A tyrosine on a helix of the target, a cytidine deaminase from Bacteroidota, was the landmark of the site explored here with a 122-residue nanobody. All structures and binding effects came from computation, and none was measured.

Target sequence: MRTIDLNIRIREFTFDEMPEADRQLLEQAKLATYNAYANYSRFYVGAAVLLDDGRVVIGANQENAAFPSGLCAERSAVFAAQSQCPEQSINTLAVAARNENGFLTDPISPCGACRQVVLEMEDRYKHPVRILLYGESRVFELSSIKDLLPLSFVDAHMHG

Starting nanobody: EVQLVESGGGLVQPGGSLRLSCAASGFTLSIGPSAWYRQAPGKGRELVAGINSGGSADYADSVKGRFTISRDNAKNTLYLQMNSLRPEDTAVYYCAALYKEPGSNYWRGAYWGQGTLVTVSS

This is the structural model for those sequences.
């Protein structure tokens, strides 16, 4: 019997100590929360996707009375970016969330479906996606979505 | 040049009212979301109110029922009507908006004004 240990590095910043470009992308994610339709949960998520050429695409969660028909902010932004700019890999994904009391004190992470979608983009373009997760008290940075998906599933696993 | 310029801050007694304005130039506010934020001394910047491109508004609980965000599209100006002011509303107030060039499908950034100081004290 062998144990495999994984080391995951998550960097924590205050918002004010972040580089200007990262602060700008996070603010775009925060403002994108106002494009959310969240009638059922009252939980508003915004995402900003920075492409390698510097273009930014925003997304916001779109809820539905048939809950499985809704779409998360991250996937809204990623799918829009891929349909509009299929030649561009994704450099950075920024996520922010608010409820009726305002932006959350601590960051939230993408849901499992969104983690898998971002992983597909890393695999498609052979390029990690840097993740920035906004909270009022701290921002989390991850170098790749793989840090949220140990033993991840990609196309190579299906074809040997 | 993209600019957001806030005005209307000042000193007011508790229970008083102020109307803040944020004039935008170099882009059209109504294309995207915009918001008012505030920053009290020694604290982080917090959201006060936001408005989407369609005009739907949302508010922080601490200001609901007292503050009203609005946008005048003809003047390209965002407003914050602040009523029933309390000492804890004392802060520098900033407007922010997402910038999108006319005819572009992509967002260029979140732009901020320089802020306007609101002081609520007796």
């Amino acid at each position: 019997m062998r144990t495999i240990d994984l080391n995951i590095r998550i960097r924590e910043f205050t918002f004010d100590e972040m580089p200007e470009a990262d602060r700008q992308l996070l603010e775009q994610a925060k403002l994108a929360t106002y494009n959310a339709y969240a009638n059922y949960s009252r939980f508003y998520v915004g995402a900003a996707v920075l492409l390698d050429d510097g273009r930014v695409v925003i997304g916001a969660n779109q809820e539905n009375a048939a809950f499985p028909s809704g779409l998360c902010a991250e996937r809204s932004a990623v799918f829009a970016a891929q349909s509009q700019c299929p030649e561009q890999s994704i450099n950075t994904l920024a996520v922010a969330a608010r409820n009726e009391n305002g932006f959350l004190t601590d960051p939230i992470s993408p849901c499992g479906a969104c983690r898998q979608v971002v992983l597909e983009m890393e695999d498609r373009y052979k390029h990690p996606v840097r993740i920035l997760l906004y909270g009022e008290s701290r921002v989390f940075e991850l170098s790749s979505i793989k840090d949220l998906l140990p033993l991840s599933f990609v196309d190579a696993h299906m074809h040997g | 040049e993209v600019q957001l310029v806030e005005s209307g801050g000042g000193l007011v007694q508790p229970g008083g009212s102020l109307r803040l304005s944020c004039a935008a130039s170099g882009f059209t506010l109504s294309i995207g979301p915009s918001a008012w934020y505030r920053q009290a001394p020694g604290k982080g910047r917090e959201l006060v109110a936001g408005i989407n491109s369609g005009g739907s508004a949302d508010y922080a609980d601490s200001v609901k029922g007292r503050f009203t965000i609005s946008r005048d599209n003809a003047k390209n100006t965002l407003y914050l009507q602040m009523n029933s002011l309390r000492p804890e509303d004392t802060a520098v107030y900033y407007c922010a908006a997402l910038y999108k060039e006319p005819g572009s499908n992509y967002w260029r950034g979140a732009y901020w004004g320089q802020g306007t100081l609101v002081t609520v004290s007796s």

Residues are numbered sequentially along each chain, not by an antibody scheme. Initially, that tyrosine, target Y34, lay against binder L47 and D58. The nanobody's third binding loop, CDR3, reached from the target helix carrying E27, Q28 and L31 to the strand running from R55 to I58.

## Mutant 1: T28->S and L98->P

Once T28->S and L98->P were in the sequence, predicted affinity was far lower. Binder T28, in CDR1, had no stable target contact, whereas L98, in CDR3, nestled against target Q28, L31 and I58. The mutant could not be placed reliably on the target. Losing the leucine seemed the likelier cause, although this pairing could not separate the changes.

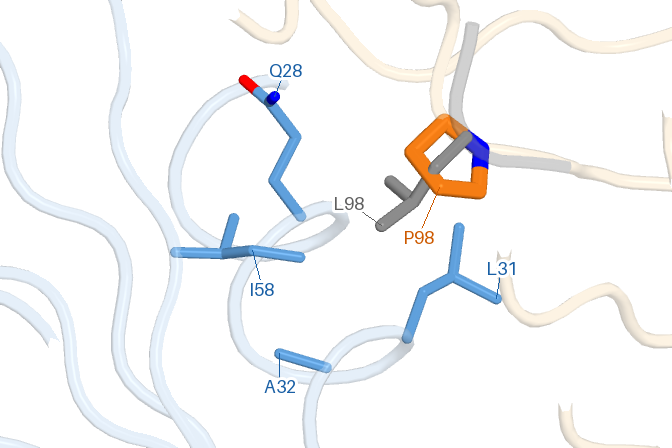
L98->P, with the old side chain gray, the new one orange, and target Q28, L31, A32 and I58 blue. Throughout, dashed lines are the polar contacts of just the one model drawn; the discussion ignores those that don't recur across predictions.

## Mutant 2: Y106->R

Introduced into the starting binder, Y106->R was a large setback for predicted binding. This CDR3 tyrosine had hydrogen-bonded to target R55 and rested against R55, V57 and C85. With arginine, no convincing complex emerged, suggesting that this design depended on having an aromatic ring over that patch.

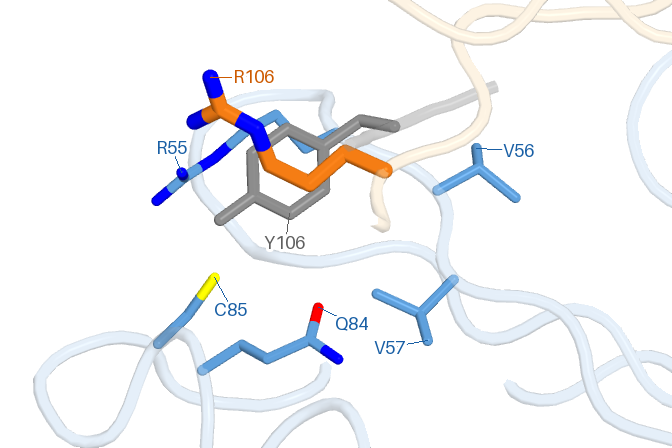
Y106->R beside target R55, V57 and C85.

## Mutant 3: G50->L

Introducing G50->L sharply decreased computed affinity. The CDR2 glycine had only grazed target Y34, and the mutant's position on the target was uncertain. Leucine probably needed more room than was available beside the ring.

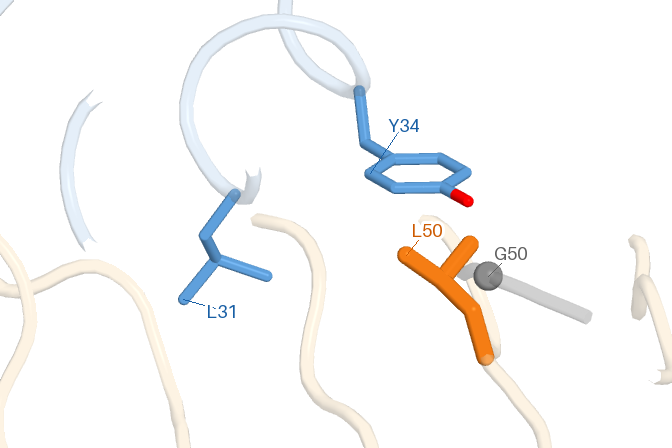
G50->L near target L31 and Y34.

## Mutant 4: N52->K

With N52->K in the sequence, expected affinity was lower. The CDR2 asparagine had brushed target Y34 and N35, while lysine lay against Y34 and hydrogen-bonded to the backbone of target A36. These added contacts did not explain the loss, and the starting sequence remained the best design so far.

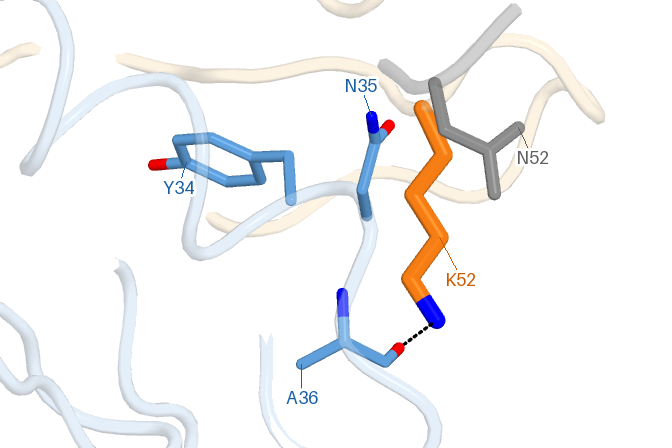
N52->K beside target Y34, N35 and A36.

## Mutant 5: D58->G and N105->Y

Together, D58->G and N105->Y were an improvement for predicted binding, and both were carried forward. In CDR2, glycine gave up the aspartate's salt bridge to target R98 and most of its contact with Y34. In CDR3, tyrosine settled against target Q84, which asparagine had scarcely reached. The broad ring may have outweighed the lost charge pair, but neither change was tested alone.

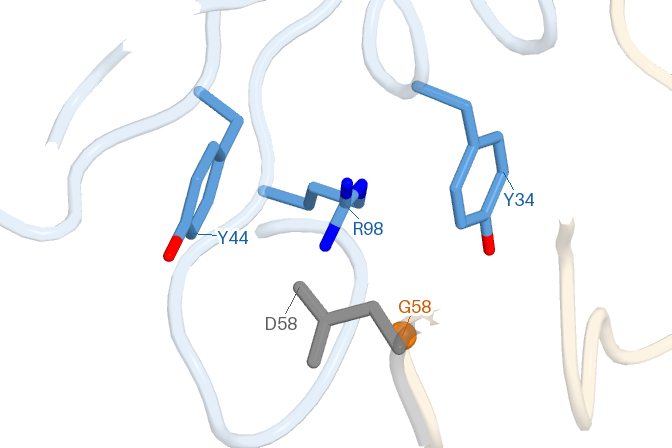
D58->G near target Y34, Y44 and R98.

## Mutant 6: L98->P

Introducing L98->P alone into the best design so far greatly decreased modelled affinity. Leucine had again contacted target Q28, L31 and I58, and proline again left no dependable binding arrangement, this time without T28->S. Proline offers less hydrophobic reach and restricts the backbone, so it may have both uncovered this patch and distorted CDR3.

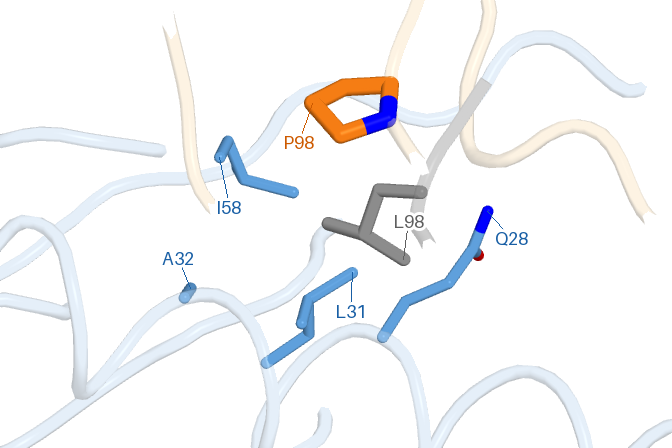
L98->P among target Q28, L31, A32 and I58.

## Mutant 7: R108->Y

Once R108->Y was in place, predicted affinity was higher, and the change was kept. Neither residue at this CDR3 position touched the target consistently, so contacts did not explain the gain. An indirect effect on loop shape or charge was possible.

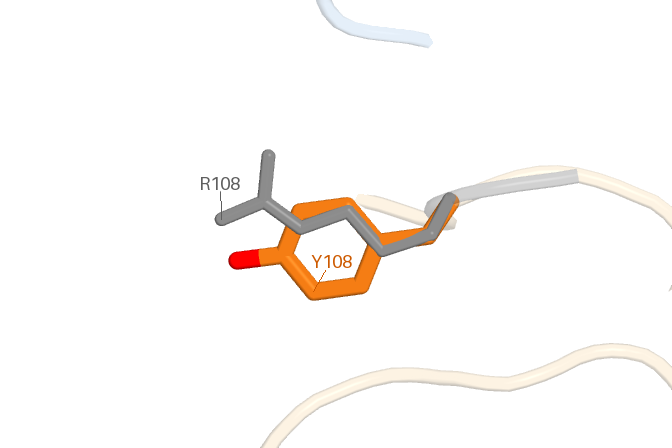
R108->Y, with no target residue close enough to be drawn.

## Mutant 8: Y105->G

In the updated binder, Y105->G was a major setback for computed binding. Tyrosine had leaned on target A80 and Q84, whereas glycine only skimmed V57 and Q84. This supported a useful role for the ring, though glycine may also have made CDR3 too flexible.

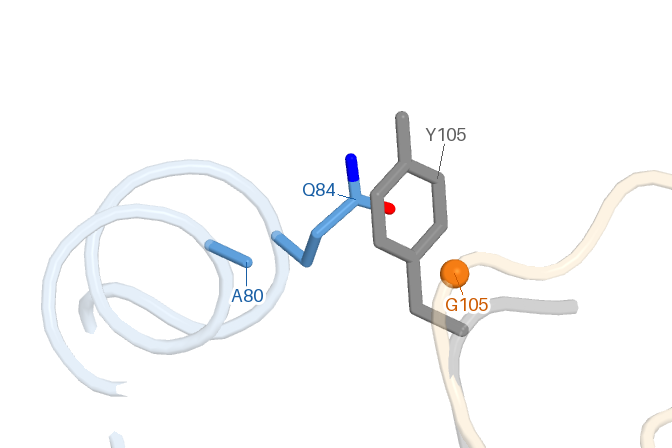
Y105->G beside target A80 and Q84.

## Mutant 9: N52->F

Introducing N52->F steeply decreased expected affinity. By now, binder N52 lay against target Y34 and hydrogen-bonded to its backbone. Phenylalanine, whose side chain cannot make that bond, gave no trustworthy complex. Since lysine had also lost ground, the position seemed to suit a compact polar residue.

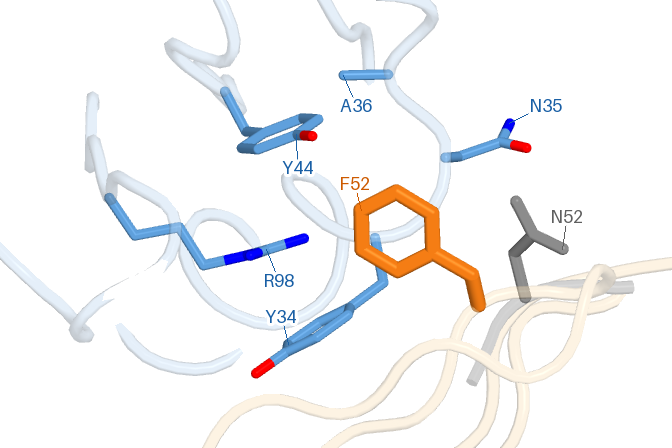
N52->F near target Y34, N35 and A36.

## Mutant 10: A35->W

With A35->W in the sequence, modelled affinity was much lower. This CDR1 alanine had made only glancing contact with target L31, and the mutant found no well-defined placement. Tryptophan probably crowded the interface or the nanobody itself: a light contact need not mean spare room.

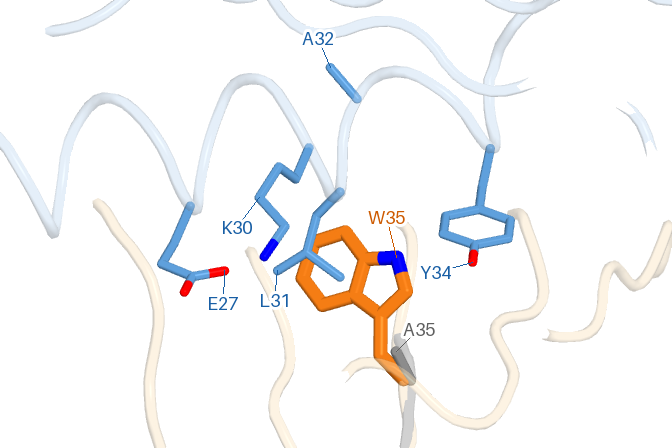
A35->W, laid onto the earlier design's pose, near target E27, K30, L31 and Y34.

## Mutant 11: Y106->R

Introduced into the best design so far, Y106->R was an improvement for predicted binding and was retained. Arginine stayed against target R55 but lost the tyrosine's hydrogen bond and its contacts with V57 and C85. Meanwhile, binder Y105 gained a hydrogen bond to R55 and packing against R55 and C85. Binder A110 lost its backbone hydrogen bond to target Q24.

The same change had fared very badly in mutant 2, when position 105 held asparagine. Y105 plausibly made the difference by taking over its neighbour's role, although positions 58 and 108 had also changed. A substitution's value depended on the sequence around it.

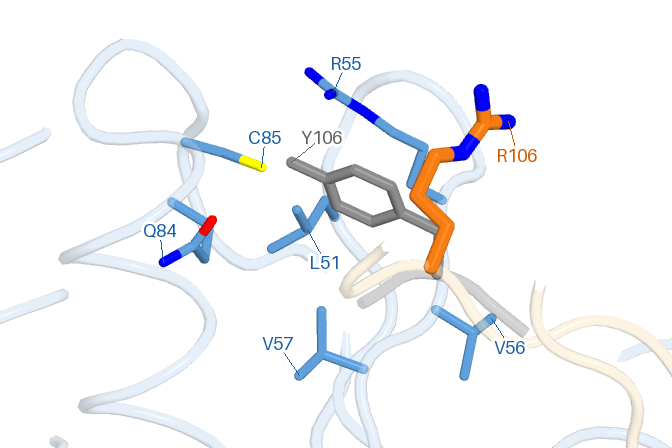
Y106->R beside target R55, V57, Q84 and C85.

## Mutant 12: P33->Y and Y105->W

Introducing P33->Y and Y105->W greatly decreased computed affinity. Binder P33, in CDR1, had sat against target L31 and N35, while Y105 had contacted R55, Q84 and C85. No reliable complex was obtained. Either larger residue might have clashed, and tryptophan lacks tyrosine's hydrogen-bonding hydroxyl, but the blame could not be divided.

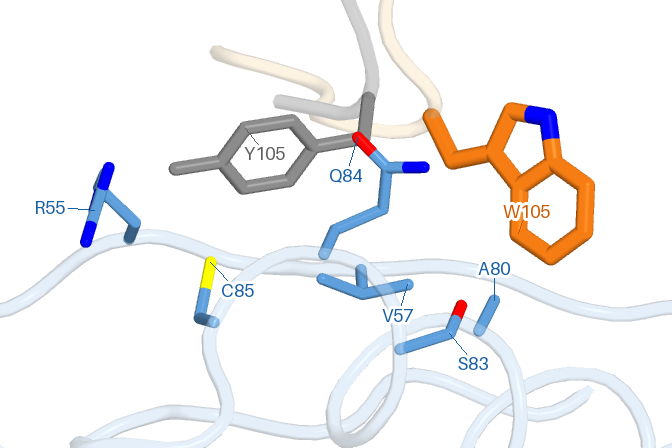
Y105->W near target R55, Q84 and C85.

## Mutant 13: G109->I

Once G109->I was in the sequence, predicted affinity was far lower. The CDR3 glycine had hydrogen-bonded through its backbone to target Q28. Isoleucine instead pressed against E27, Q28 and L31, while binder W107 lost contact with target V57, and binder W112 with target E27. The branched side chain apparently made its own contacts by displacing its neighbours.

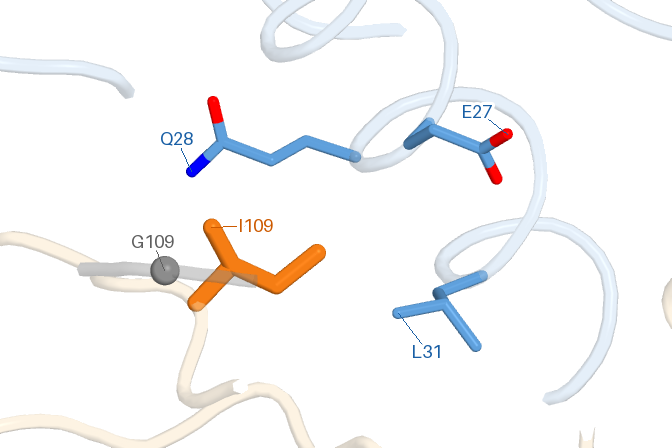
G109->I beside target E27, Q28 and L31.

## Mutant 14: Y105->H and G109->D

As a pair, Y105->H and G109->D were a severe setback for modelled binding. The replaced residues had hydrogen-bonded to target R55 and Q28, respectively, and the mutant could not be positioned with confidence. Histidine may have had too little reach, or aspartate may have been crowded or repelled by target E27. Neither effect was isolated.

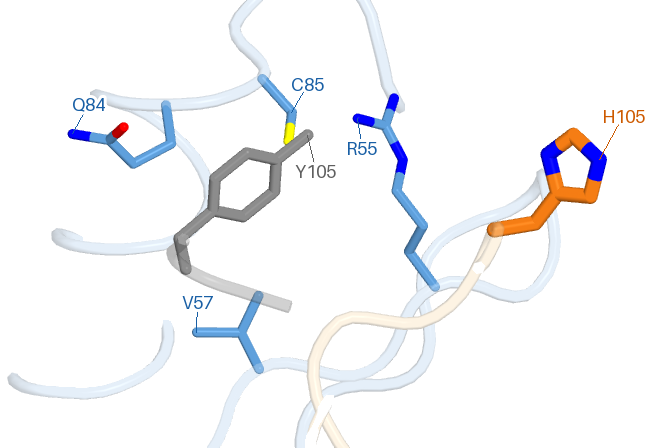
Y105->H, laid onto the earlier design's pose, near target R55, V57, Q84 and C85.

## Mutant 15: Y59->S and L98->S

Introducing Y59->S and L98->S sharply decreased expected affinity. Binder Y59, in CDR2, had lightly touched the target loop from E100 to G102, while L98 had covered Q28, L31 and I58. The mutant's binding geometry was unresolved. Small, polar serine would poorly replace leucine there, consistent with the proline results, but Y59->S may have contributed.

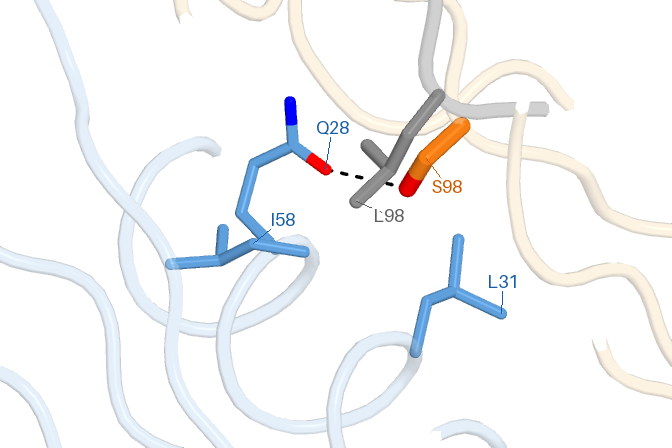
L98->S near target Q28, L31 and I58.

## The resulting design

Mutant 11 was the best overall, carrying D58->G, N105->Y, Y106->R and R108->Y. It was predicted to bind far better than the starting nanobody, with a confidently modelled interface.

Final sequence: EVQLVESGGGLVQPGGSLRLSCAASGFTLSIGPSAWYRQAPGKGRELVAGINSGGSAGYADSVKGRFTISRDNAKNTLYLQMNSLRPEDTAVYYCAALYKEPGSYRWYGAYWGQGTLVTVSS

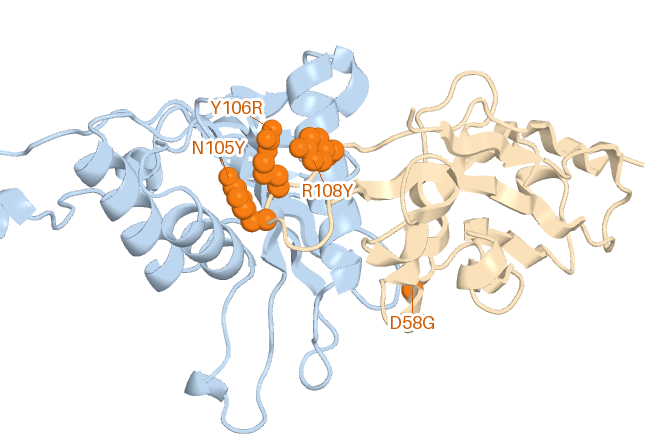
The final complex, with the target pale blue, the binder pale orange, and side chains differing from the start as orange spheres.

## What this target wanted

The predictions favored hydrophobic cover for target L31 and I58, supplied by binder L98 and flanked by P33 and W107, whose backbone paired with that of target V56. They also favored a tyrosine against target R55 and C85. Binder Y105 ultimately filled that role while reaching Q84, and arginine at 106 helped only in the background containing it. Tyrosine was preferred to arginine at 108, without steady target contact.

Around target Y34, the predictions favored compact residues: glycine at binder 50 and a hydrogen-bonding asparagine at 52, with glycine at 58 accepted as part of a pair. Framework contacts, never varied, completed the interface: L47 against target Y34 and F103, Y37 and W112 against target E27, and D61 and K64 bonded to the target backbone at N101 and E100.

The predictions argued against adding bulk at binder positions 35, 50, 52 and 109, giving up the leucine at 98, or stripping the ring from 105. Extra contacts made by one side chain were no guarantee of better predicted binding.